The target is an ArsR/SmtB family transcription factor from Sphaerochaeta, possibly a single domain of it.

Target sequence: MNIDFETGSQLLKAISDPTRICIVHILSCGELCVCEIQRYFNVSQPTLSHHLTILKNVGIITATRKGKWMYYGINREKVKLLTGFLDTVFLPGDECLCKMLDQEGASC

Starting minibinder: GLSPEEELEEEAEEELDEIQEQYEQITLDFFENGDRSAEQYNKLQALYNQTRSLQEQFDDEGFAFMISMMQGLMDEFNQ

Backbone model:
Amino acid sequence: MNIDFETGSQLLKAISDPTRICIVHILSCGELCVCEIQRYFNVSQPTLSHHLTILKNVGIITATRKGKWMYYGINREKVKLLTGFLDTVFLPGDECLCKMLDQEGASC
Amino acid sequence: GLSPEEELEEEAEEELDEIQEQYEQITLDFFENGDRSAEQYNKLQALYNQTRSLQEQFDDEGFAFMISMMQGLMDEFNQ
């Protein structure tokens, strides 16, 4: 019954950047290599690599080497965790902390 | 099994994976932690030279692109 605020917060931080959320959107259409992703953004190659590394480290995207190229794709299981977390935070129903406690001891 | 040529190519790809991981960590340290130290630059330059050696052996566009990314970060260090 406990909401995992730590994991949810880390996922949200990873996509809070306009460039990173756009990267996730583009990758929802299919796997792309870094050179293909680069075409959508007017940022330096090191900056793009930095964004991809952040997204990969929290697990929202996957990285797979195909030959000498690194291909990135969406991690559907992690996206499902994020959308479920948001549902729980905003639309808790019976899982709301205030409904499960007597007004004391509730904590994040 | 793999032929001798396929084994060499697979080994190069594994080496490139290791290079990629180190490059990614240097990139994180640079942008998140502000680590512009000579130590980090020397590590990056060593990775660059290692990748160039691989590119000379295999003449593959993937190695050339990785070299371009590392050169880009080295340029950032020098700003």
């Amino acid at each position: 019954m406990n909401i995992d605020f730590e994991t949810g917060s880390q996922l949200l931080k990873a996509i809070s950047d306009p460039t990173r959320i756009c990267i996730v959107h583009i990758l929802s259409c299919g796997e792309l290599c870094v050179c293909e992703i680069q075409r959508y953004f007017n940022v330096s190659q090191p900056t793009l690599s930095h964004h991809l590394t952040i997204l990969k480290n929290v697990g929202i995207i996957t990285a797979t080497r195909k030959g000498k190229w690194m291909y990135y794709g969406i991690n559907r299981e992690k996206v499902k965790l994020l959308t479920g977390f948001l549902d729980t935070v905003f639309l808790p129903g019976d899982e709301c902390l205030c409904k499960m406690l007597d007004q004391e001891g509730a904590s994040c | 099994g793999l032929s001798p040529e396929e084994e060499l190519e697979e080994e190069a790809e594994e080496e490139l994976d290791e290079i990629q991981e180190q490059y990614e960590q240097i990139t994180l340290d640079f942008f998140e932690n502000g680590d512009r130290s000579a130590e980090q630059y020397n590590k990056l330059q060593a990775l660059y030279n290692q990748t160039r050696s691989l590119q000379e052996q295999f003449d593959d566009e993937g190695f050339a692109f990785m070299i371009s990314m590392m050169q880009g970060l080295m340029d950032e260090f020098n700003q």

Every structure and binding outcome here is a computed prediction, not a measurement.

## Trial 1: Leu73

Carrying L73F, the binder is predicted to bind about as well as the starting design. Leu73, in the binder's third helix, rests against the target's Pro46, and phenylalanine does the same, so the larger ring finds no new partner. Elsewhere, binder Ser68 loses its hydrogen bond to target Gln45, and binder Glu76 leaves Pro46. The mutation is not kept.

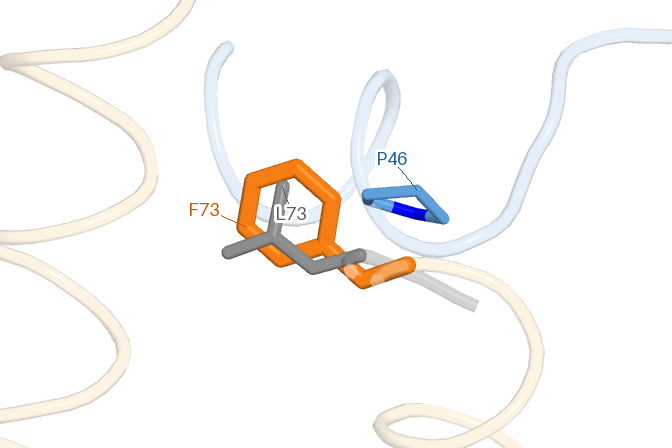
L73F beside target Pro46, with the old side chain in gray, the new one in orange and target residues in blue. In every panel, a dashed line is a polar contact in that particular model; the text follows the consensus of the predictions, so the two can differ.

## Trial 2: Leu16

For this binder, L16A is predicted to hinder binding. Leu16, in the first helix, lies against the target's Arg65 and Lys68, whose long carbon stems can suit a hydrophobic neighbor. Alanine only grazes Arg65, probably because it is too short. The salt bridge from binder Glu9 to Lys68 also goes, as does binder Glu61's contact with target Trp69. Leu16 stays.

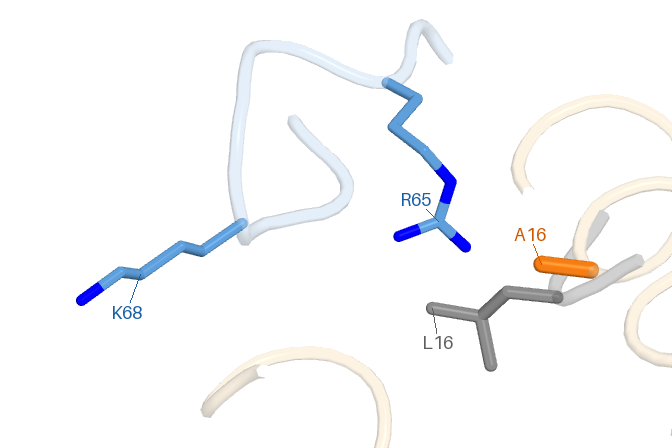
L16A with target Arg65 and Lys68.

## Trial 3: Leu16 and Phe65

The predicted effect of L16F and F65I together is detrimental. The binder's Phe65, in the third helix, normally sits among target Val34, Cys35, Gln45 and Trp69, a largely nonpolar setting for its ring. With isoleucine there and a bulkier residue at 16, the complex cannot be modelled reliably, so contacts cannot tell us which mutation is responsible. Both are dropped.

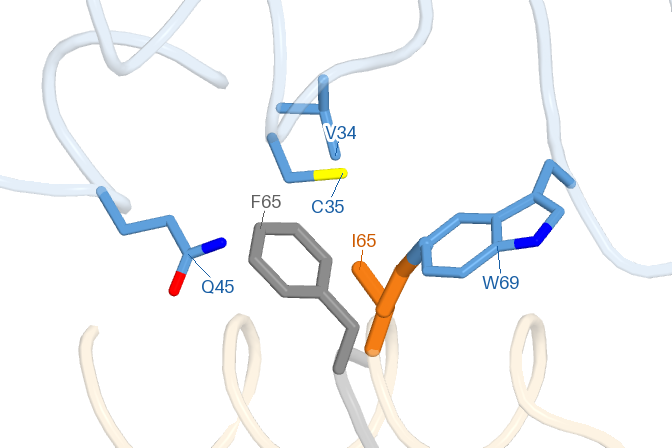
F65I with target Val34, Cys35, Gln45 and Trp69.

## Trial 4: Glu9 and Phe63

Carrying E9I and F63R, the binder is expected to bind worse than the starting design. Both original residues meet target Lys68, Glu9 through a salt bridge and Phe63 through packing. Neither replacement holds a lasting contact. Binder Glu13 also loses its bridge to Lys68, and binder Leu16 parts from target Arg65. Removing a negative charge and adding a positive one near a lysine is a plausible cause. Neither mutation is kept.

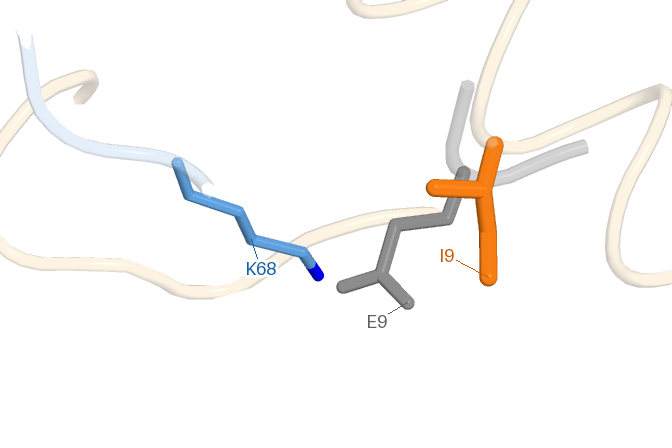
E9I with target Lys68.

## Trial 5: Phe31

F31H is predicted to hinder binding severely. Phe31, in the binder's first helix, covers the target's Pro46, Thr47 and His50. Histidine keeps a flat ring but is smaller and more polar, and no trustworthy binding arrangement emerges with it. This suggests that the patch prefers a broad hydrophobic face. Phe31 stays.

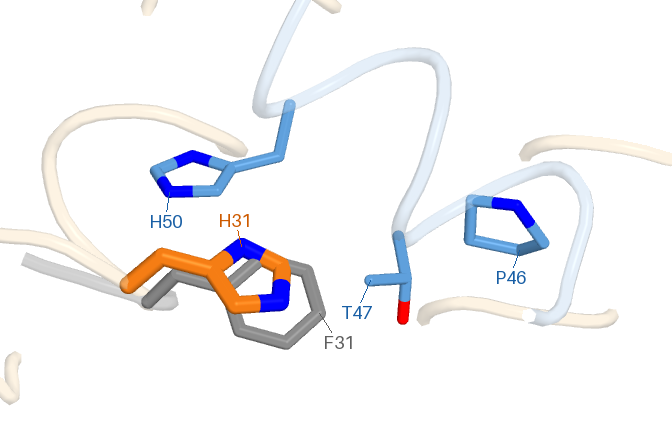
F31H with target Pro46, Thr47 and His50.

## Trial 6: Thr27

The computed effect of T27I on binding is favorable. One helical turn from Phe31, the binder's Thr27 touches only target His50. Isoleucine keeps that contact and also reaches the target's Pro46 and Ser49. Both amino acids branch near the backbone, but isoleucine is longer and has no hydroxyl, so it probably fills this space better. This becomes the best design so far.

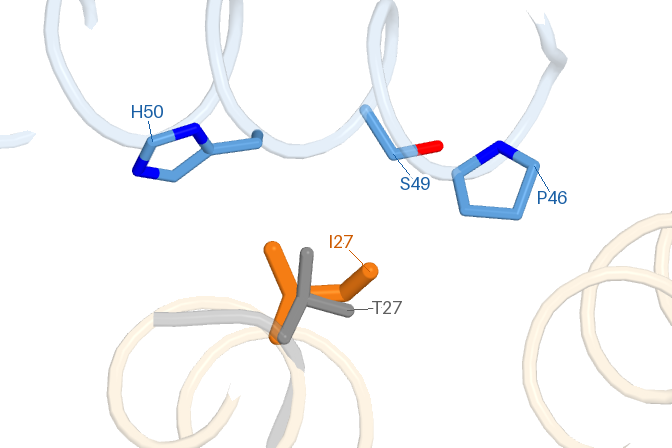
T27I with target Pro46, Ser49 and His50.

## Trial 7: Phe63

With F63I added, the binder is predicted to bind better than the best design so far. Isoleucine lies against target Lys68, just as phenylalanine does. The differences are nearby: binder Phe58 now meets Lys68, and binder Glu13 takes up packing against target Arg65 as binder Asp17 gives it up. The smaller side chain may let its neighbors settle more closely. F63I is carried forward alongside T27I.

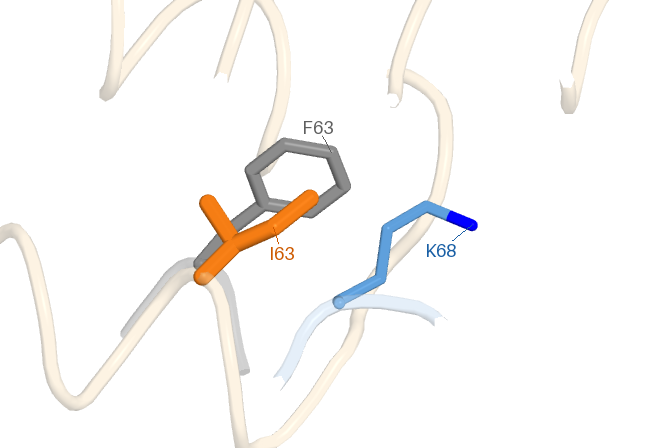
F63I with target Lys68.

## Trial 8: Phe31

For this binder, F31I is expected to hinder binding. Isoleucine retains the contact with target His50 but loses those with Pro46 and Thr47. Hydrophobicity alone is apparently not enough here, and the reach of the phenyl ring seems to matter too. The mutation is dropped.

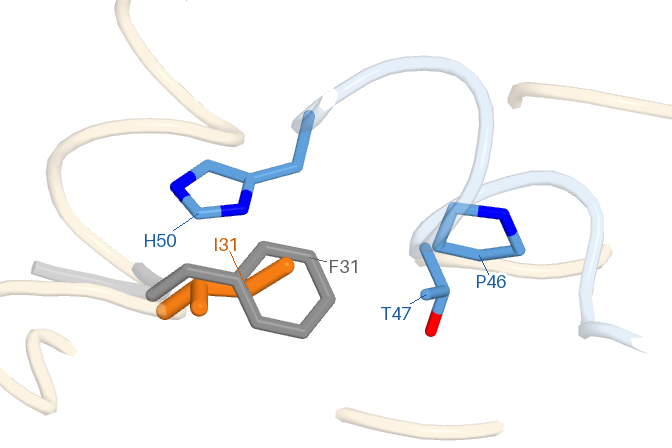
F31I with target Pro46, Thr47 and His50.

## Trial 9: Leu16 and Glu24

The predicted effect of L16H with E24L is strongly detrimental. Glu24, in the binder's first helix, normally touches target Thr53 and forms a salt bridge with Lys56. The pair removes that charge and puts a polar ring where Leu16 meets target Arg65 and Lys68. Either could hurt, but the modelled complex is too uncertain to say. Both are discarded.

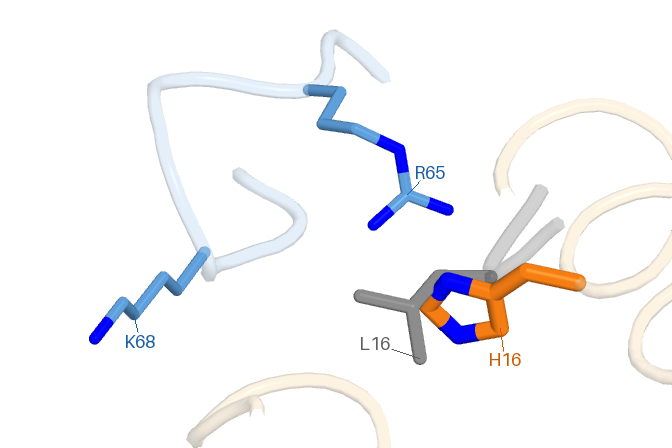
L16H with target Arg65 and Lys68.

## Trial 10: Glu9

Carrying E9D, the binder is predicted to bind far worse than the best design so far. Aspartate has the same charge as glutamate but is one carbon shorter, and it makes no stable contact with the target. The salt bridge to target Lys68 is gone, and binder Glu13 comes away from target Gly67. The charge seems useful only if it can reach its partner. Glu9 stays.

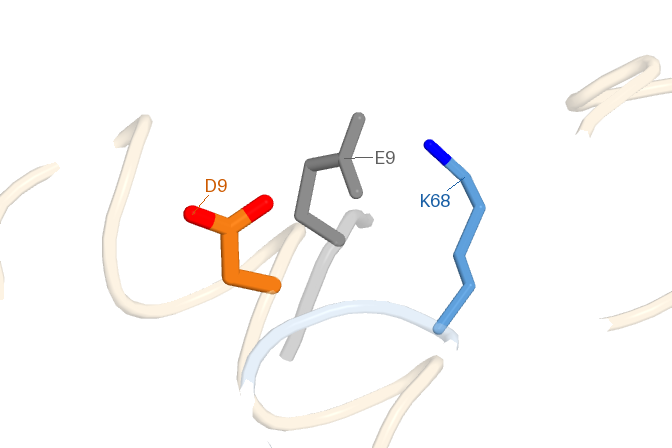
E9D with target Lys68.

## Trial 11: Phe31 and Glu32

Together, F31L and E32I are predicted to hinder binding. Leucine touches target His50 and Ile54 but misses Pro46 and Thr47. Isoleucine cannot make Glu32's hydrogen bond to His50 and finds no consistent partner.

Other contacts shift too. Binder Ile27 trades target Pro46 for Thr53, binder Leu28 reaches target Asn57, and binder Met69 loses a backbone hydrogen bond to target Gln45. The cost cannot be divided between the mutations, and neither is kept.

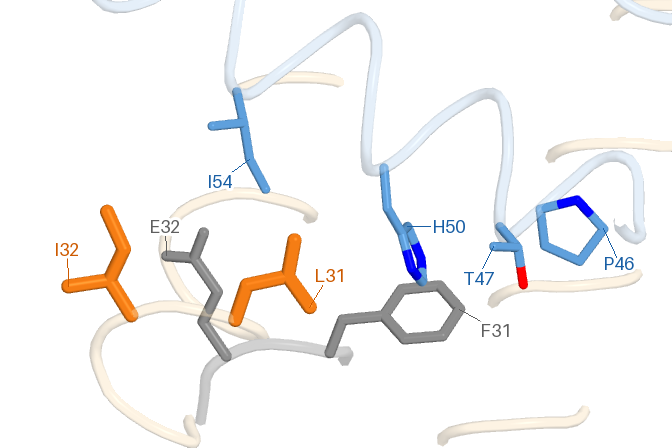
F31L and E32I with target Pro46, Thr47, His50 and Ile54.

## Trial 12: Glu24

The computed effect of E24D on binding is roughly neutral. Aspartate preserves both the salt bridge to target Lys56 and the packing against Thr53, and adds a hydrogen bond to Thr53. Unlike at binder position 9, the shorter acid still reaches its lysine, which probably explains the tolerance. With no clear gain, Glu24 stays.

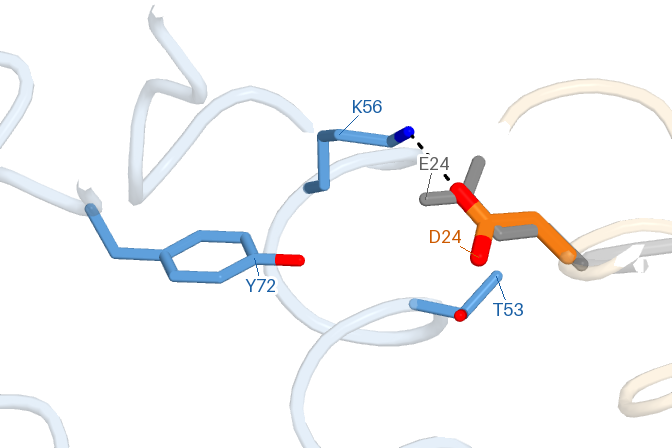
E24D with target Thr53, Lys56 and Tyr72.

## Trial 13: Glu24

With E24H, the binder is expected to bind worse than the best design so far. Histidine still touches target Thr53 but forms no salt bridge with Lys56. Elsewhere, binder Asp17 regains its packing against target Arg65, while binder Ser68 loses its hydrogen bond to target Gln45. The contrast with aspartate suggests that negative charge matters at 24. The mutation is dropped.

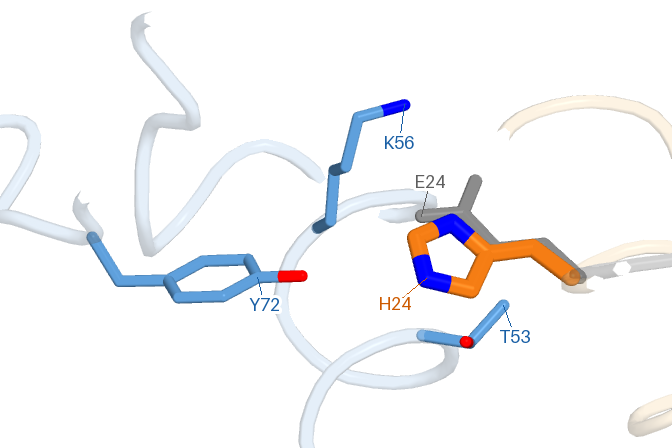
E24H with target Thr53, Lys56 and Tyr72.

## Trial 14: Asp17 and Glu32

For this binder, D17E with E32A is predicted to hinder binding greatly. Glutamate at 17, in the first helix, keeps the salt bridge to target Arg65, while alanine at 32 gives up the hydrogen bond to target His50 and only brushes it. Binder Gln20 gains target Met70, and binder Glu13 leaves Arg65. The missing hydrogen bond is a natural suspect, but neither mutation is tested alone. Both are discarded.

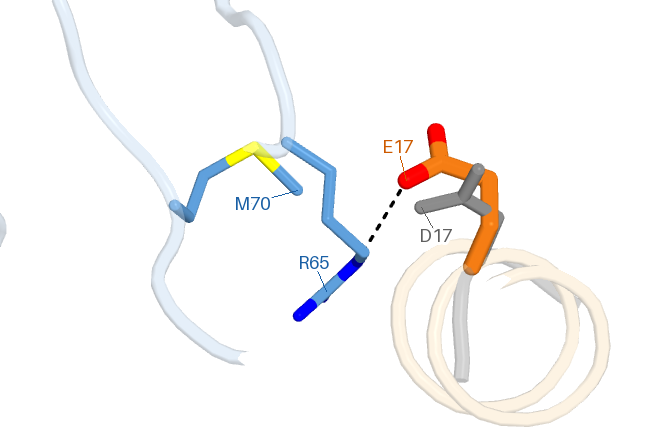
D17E with target Arg65 and Met70.

## Trial 15: Glu24 and Phe65

The predicted effect of E24Y with F65Y is detrimental. Binder Tyr24 lies against target Thr53 and Lys56 and hydrogen bonds to Tyr72, but the salt bridge is lost. Binder Tyr65 keeps target Val34 and Trp69, exchanges Cys35 for Gln45, and adds a hydrogen bond to Gln38. As with E24H, the missing charge may be the problem, though the pairing leaves that open. Neither mutation is kept.

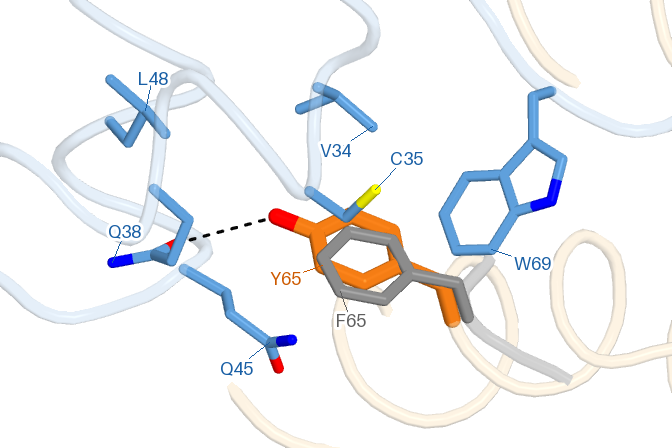
F65Y with target Val34, Cys35, Gln38, Gln45, Leu48 and Trp69.

## Trial 16: Ile27

Carrying I27T, the binder is predicted to bind worse than the best design so far. Restoring threonine removes the contacts with target Pro46 and Ser49, leaving only His50. This mirrors trial 6 and supports the idea that isoleucine's extra hydrophobic surface is useful here. Ile27 stays.

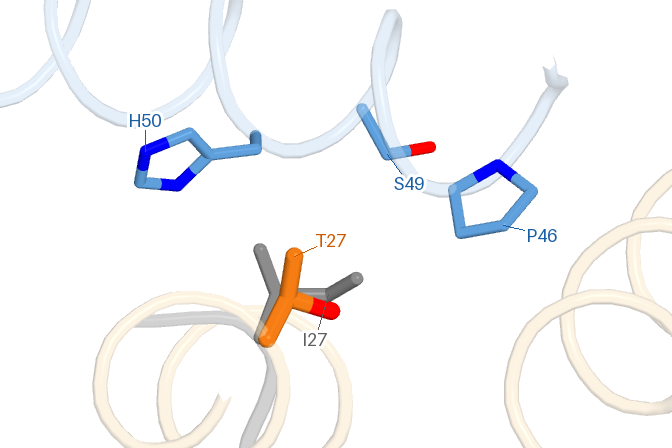
I27T with target Pro46, Ser49 and His50.

## Trial 17: Glu61 and Phe65

Together, E61P and F65Y are predicted to help binding. Binder Tyr65 again sits against target Val34, Gln45 and Trp69 and hydrogen bonds to Gln38. Pro61, like the glutamate it replaces, only skims Trp69, but proline is often well suited to the start of a helix and may steady the binder's third.

Elsewhere, binder Glu13 regains its salt bridge to target Lys68. Binder Met69 gains target Ser49 but loses its backbone hydrogen bond to Gln45. Neither mutation can be credited alone, and both join the best design so far.

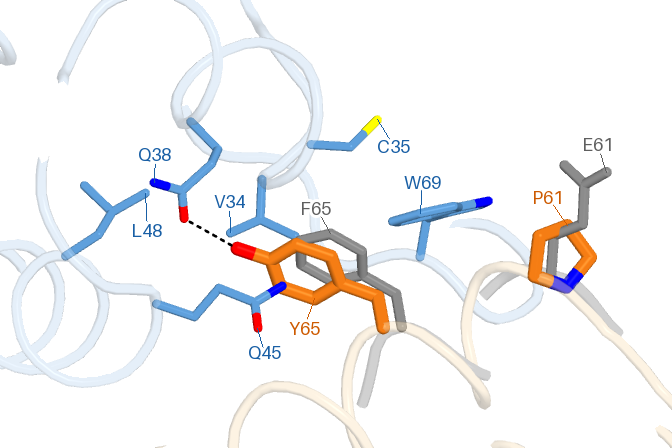
F65Y and E61P with target Val34, Cys35, Gln38, Gln45, Leu48 and Trp69.

## Trial 18: Leu28 and Ile63

The computed effect of L28Y with I63A is strongly detrimental. Leu28, in the binder's first helix, rests against target Thr53, whereas tyrosine makes only glancing contacts with His50, Thr53, Ile54 and Asn57. Alanine at 63 loses hold of target Lys68, as do the salt bridges from binder Glu9 and Glu13. New contacts from binder Gln20 and Pro61 apparently cannot compensate. Either mutation could be responsible, and both are dropped.

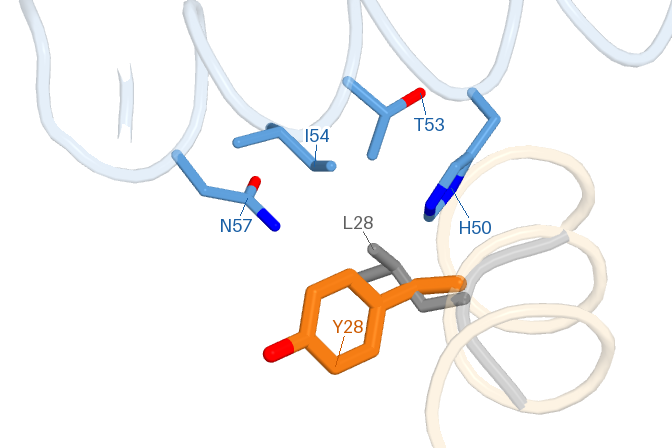
L28Y with target His50, Thr53, Ile54 and Asn57.

## Trial 19: Met69

Carrying M69F, the binder is predicted to bind much like the best design so far. In the third helix, phenylalanine keeps methionine's contacts with target Gln45 and Ser49 and adds Val34 and Leu48. Binder Tyr23 gains a hydrogen bond to Ser49, while binder Tyr65 loses Gln45. The contacts do not explain why these additions bring no clear benefit. Met69 stays.

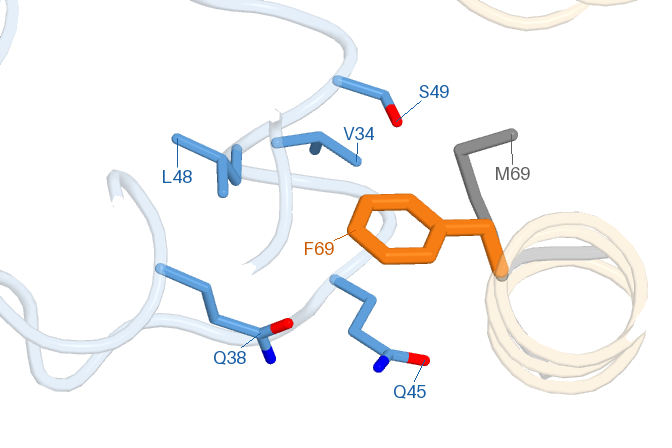
M69F with target Val34, Gln38, Gln45, Leu48 and Ser49.

## What this target wants

The best design overall comes from trial 17 and carries T27I, E61P, F63I and F65Y. It is predicted to bind far better than the starting design, with a confidently modelled interface.

Final sequence: GLSPEEELEEEAEEELDEIQEQYEQIILDFFENGDRSAEQYNKLQALYNQTRSLQEQFDDPGIAYMISMMQGLMDEFNQ

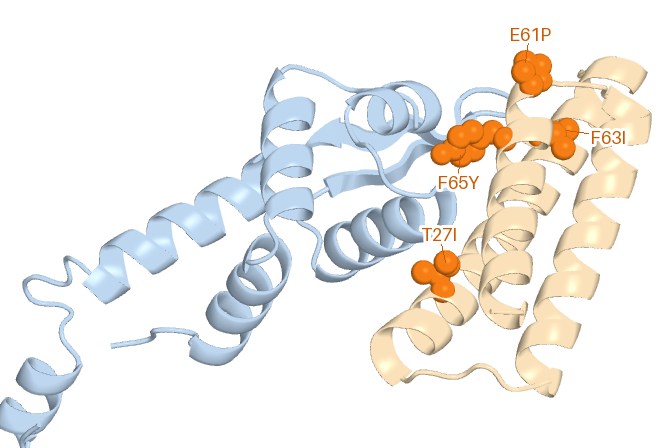
The final complex, with the target in pale blue, the binder in pale orange and the side chains that differ from the start as orange spheres.

Around the target's Arg65 and Lys68, the predictions favor acids combined with medium-sized hydrophobic side chains. The binder's Glu9, Glu13 and Asp17 supply salt bridges, while Leu16 and Ile63 supply packing. Farther along, target Lys56 is best met by an acid at binder position 24, either glutamate or aspartate.

At the target's Pro46, Thr47 and His50, the predictions favor hydrophobic cover from binder Ile27 and Phe31, with Leu28 against nearby Thr53. Binder Glu32 hydrogen bonds to His50 and seems worth keeping, though it is only changed in pairs. The target's Val34 and Trp69 suit an aromatic ring at binder position 65, and tyrosine, together with Pro61, is the favored version.

The predictions argue against shortening the binder's Glu9 or Leu16, removing the charge at 24, returning to threonine at 27, or putting a smaller or more polar residue at 31. Larger rings at 69 and 73 are tolerated but bring no clear predicted gain.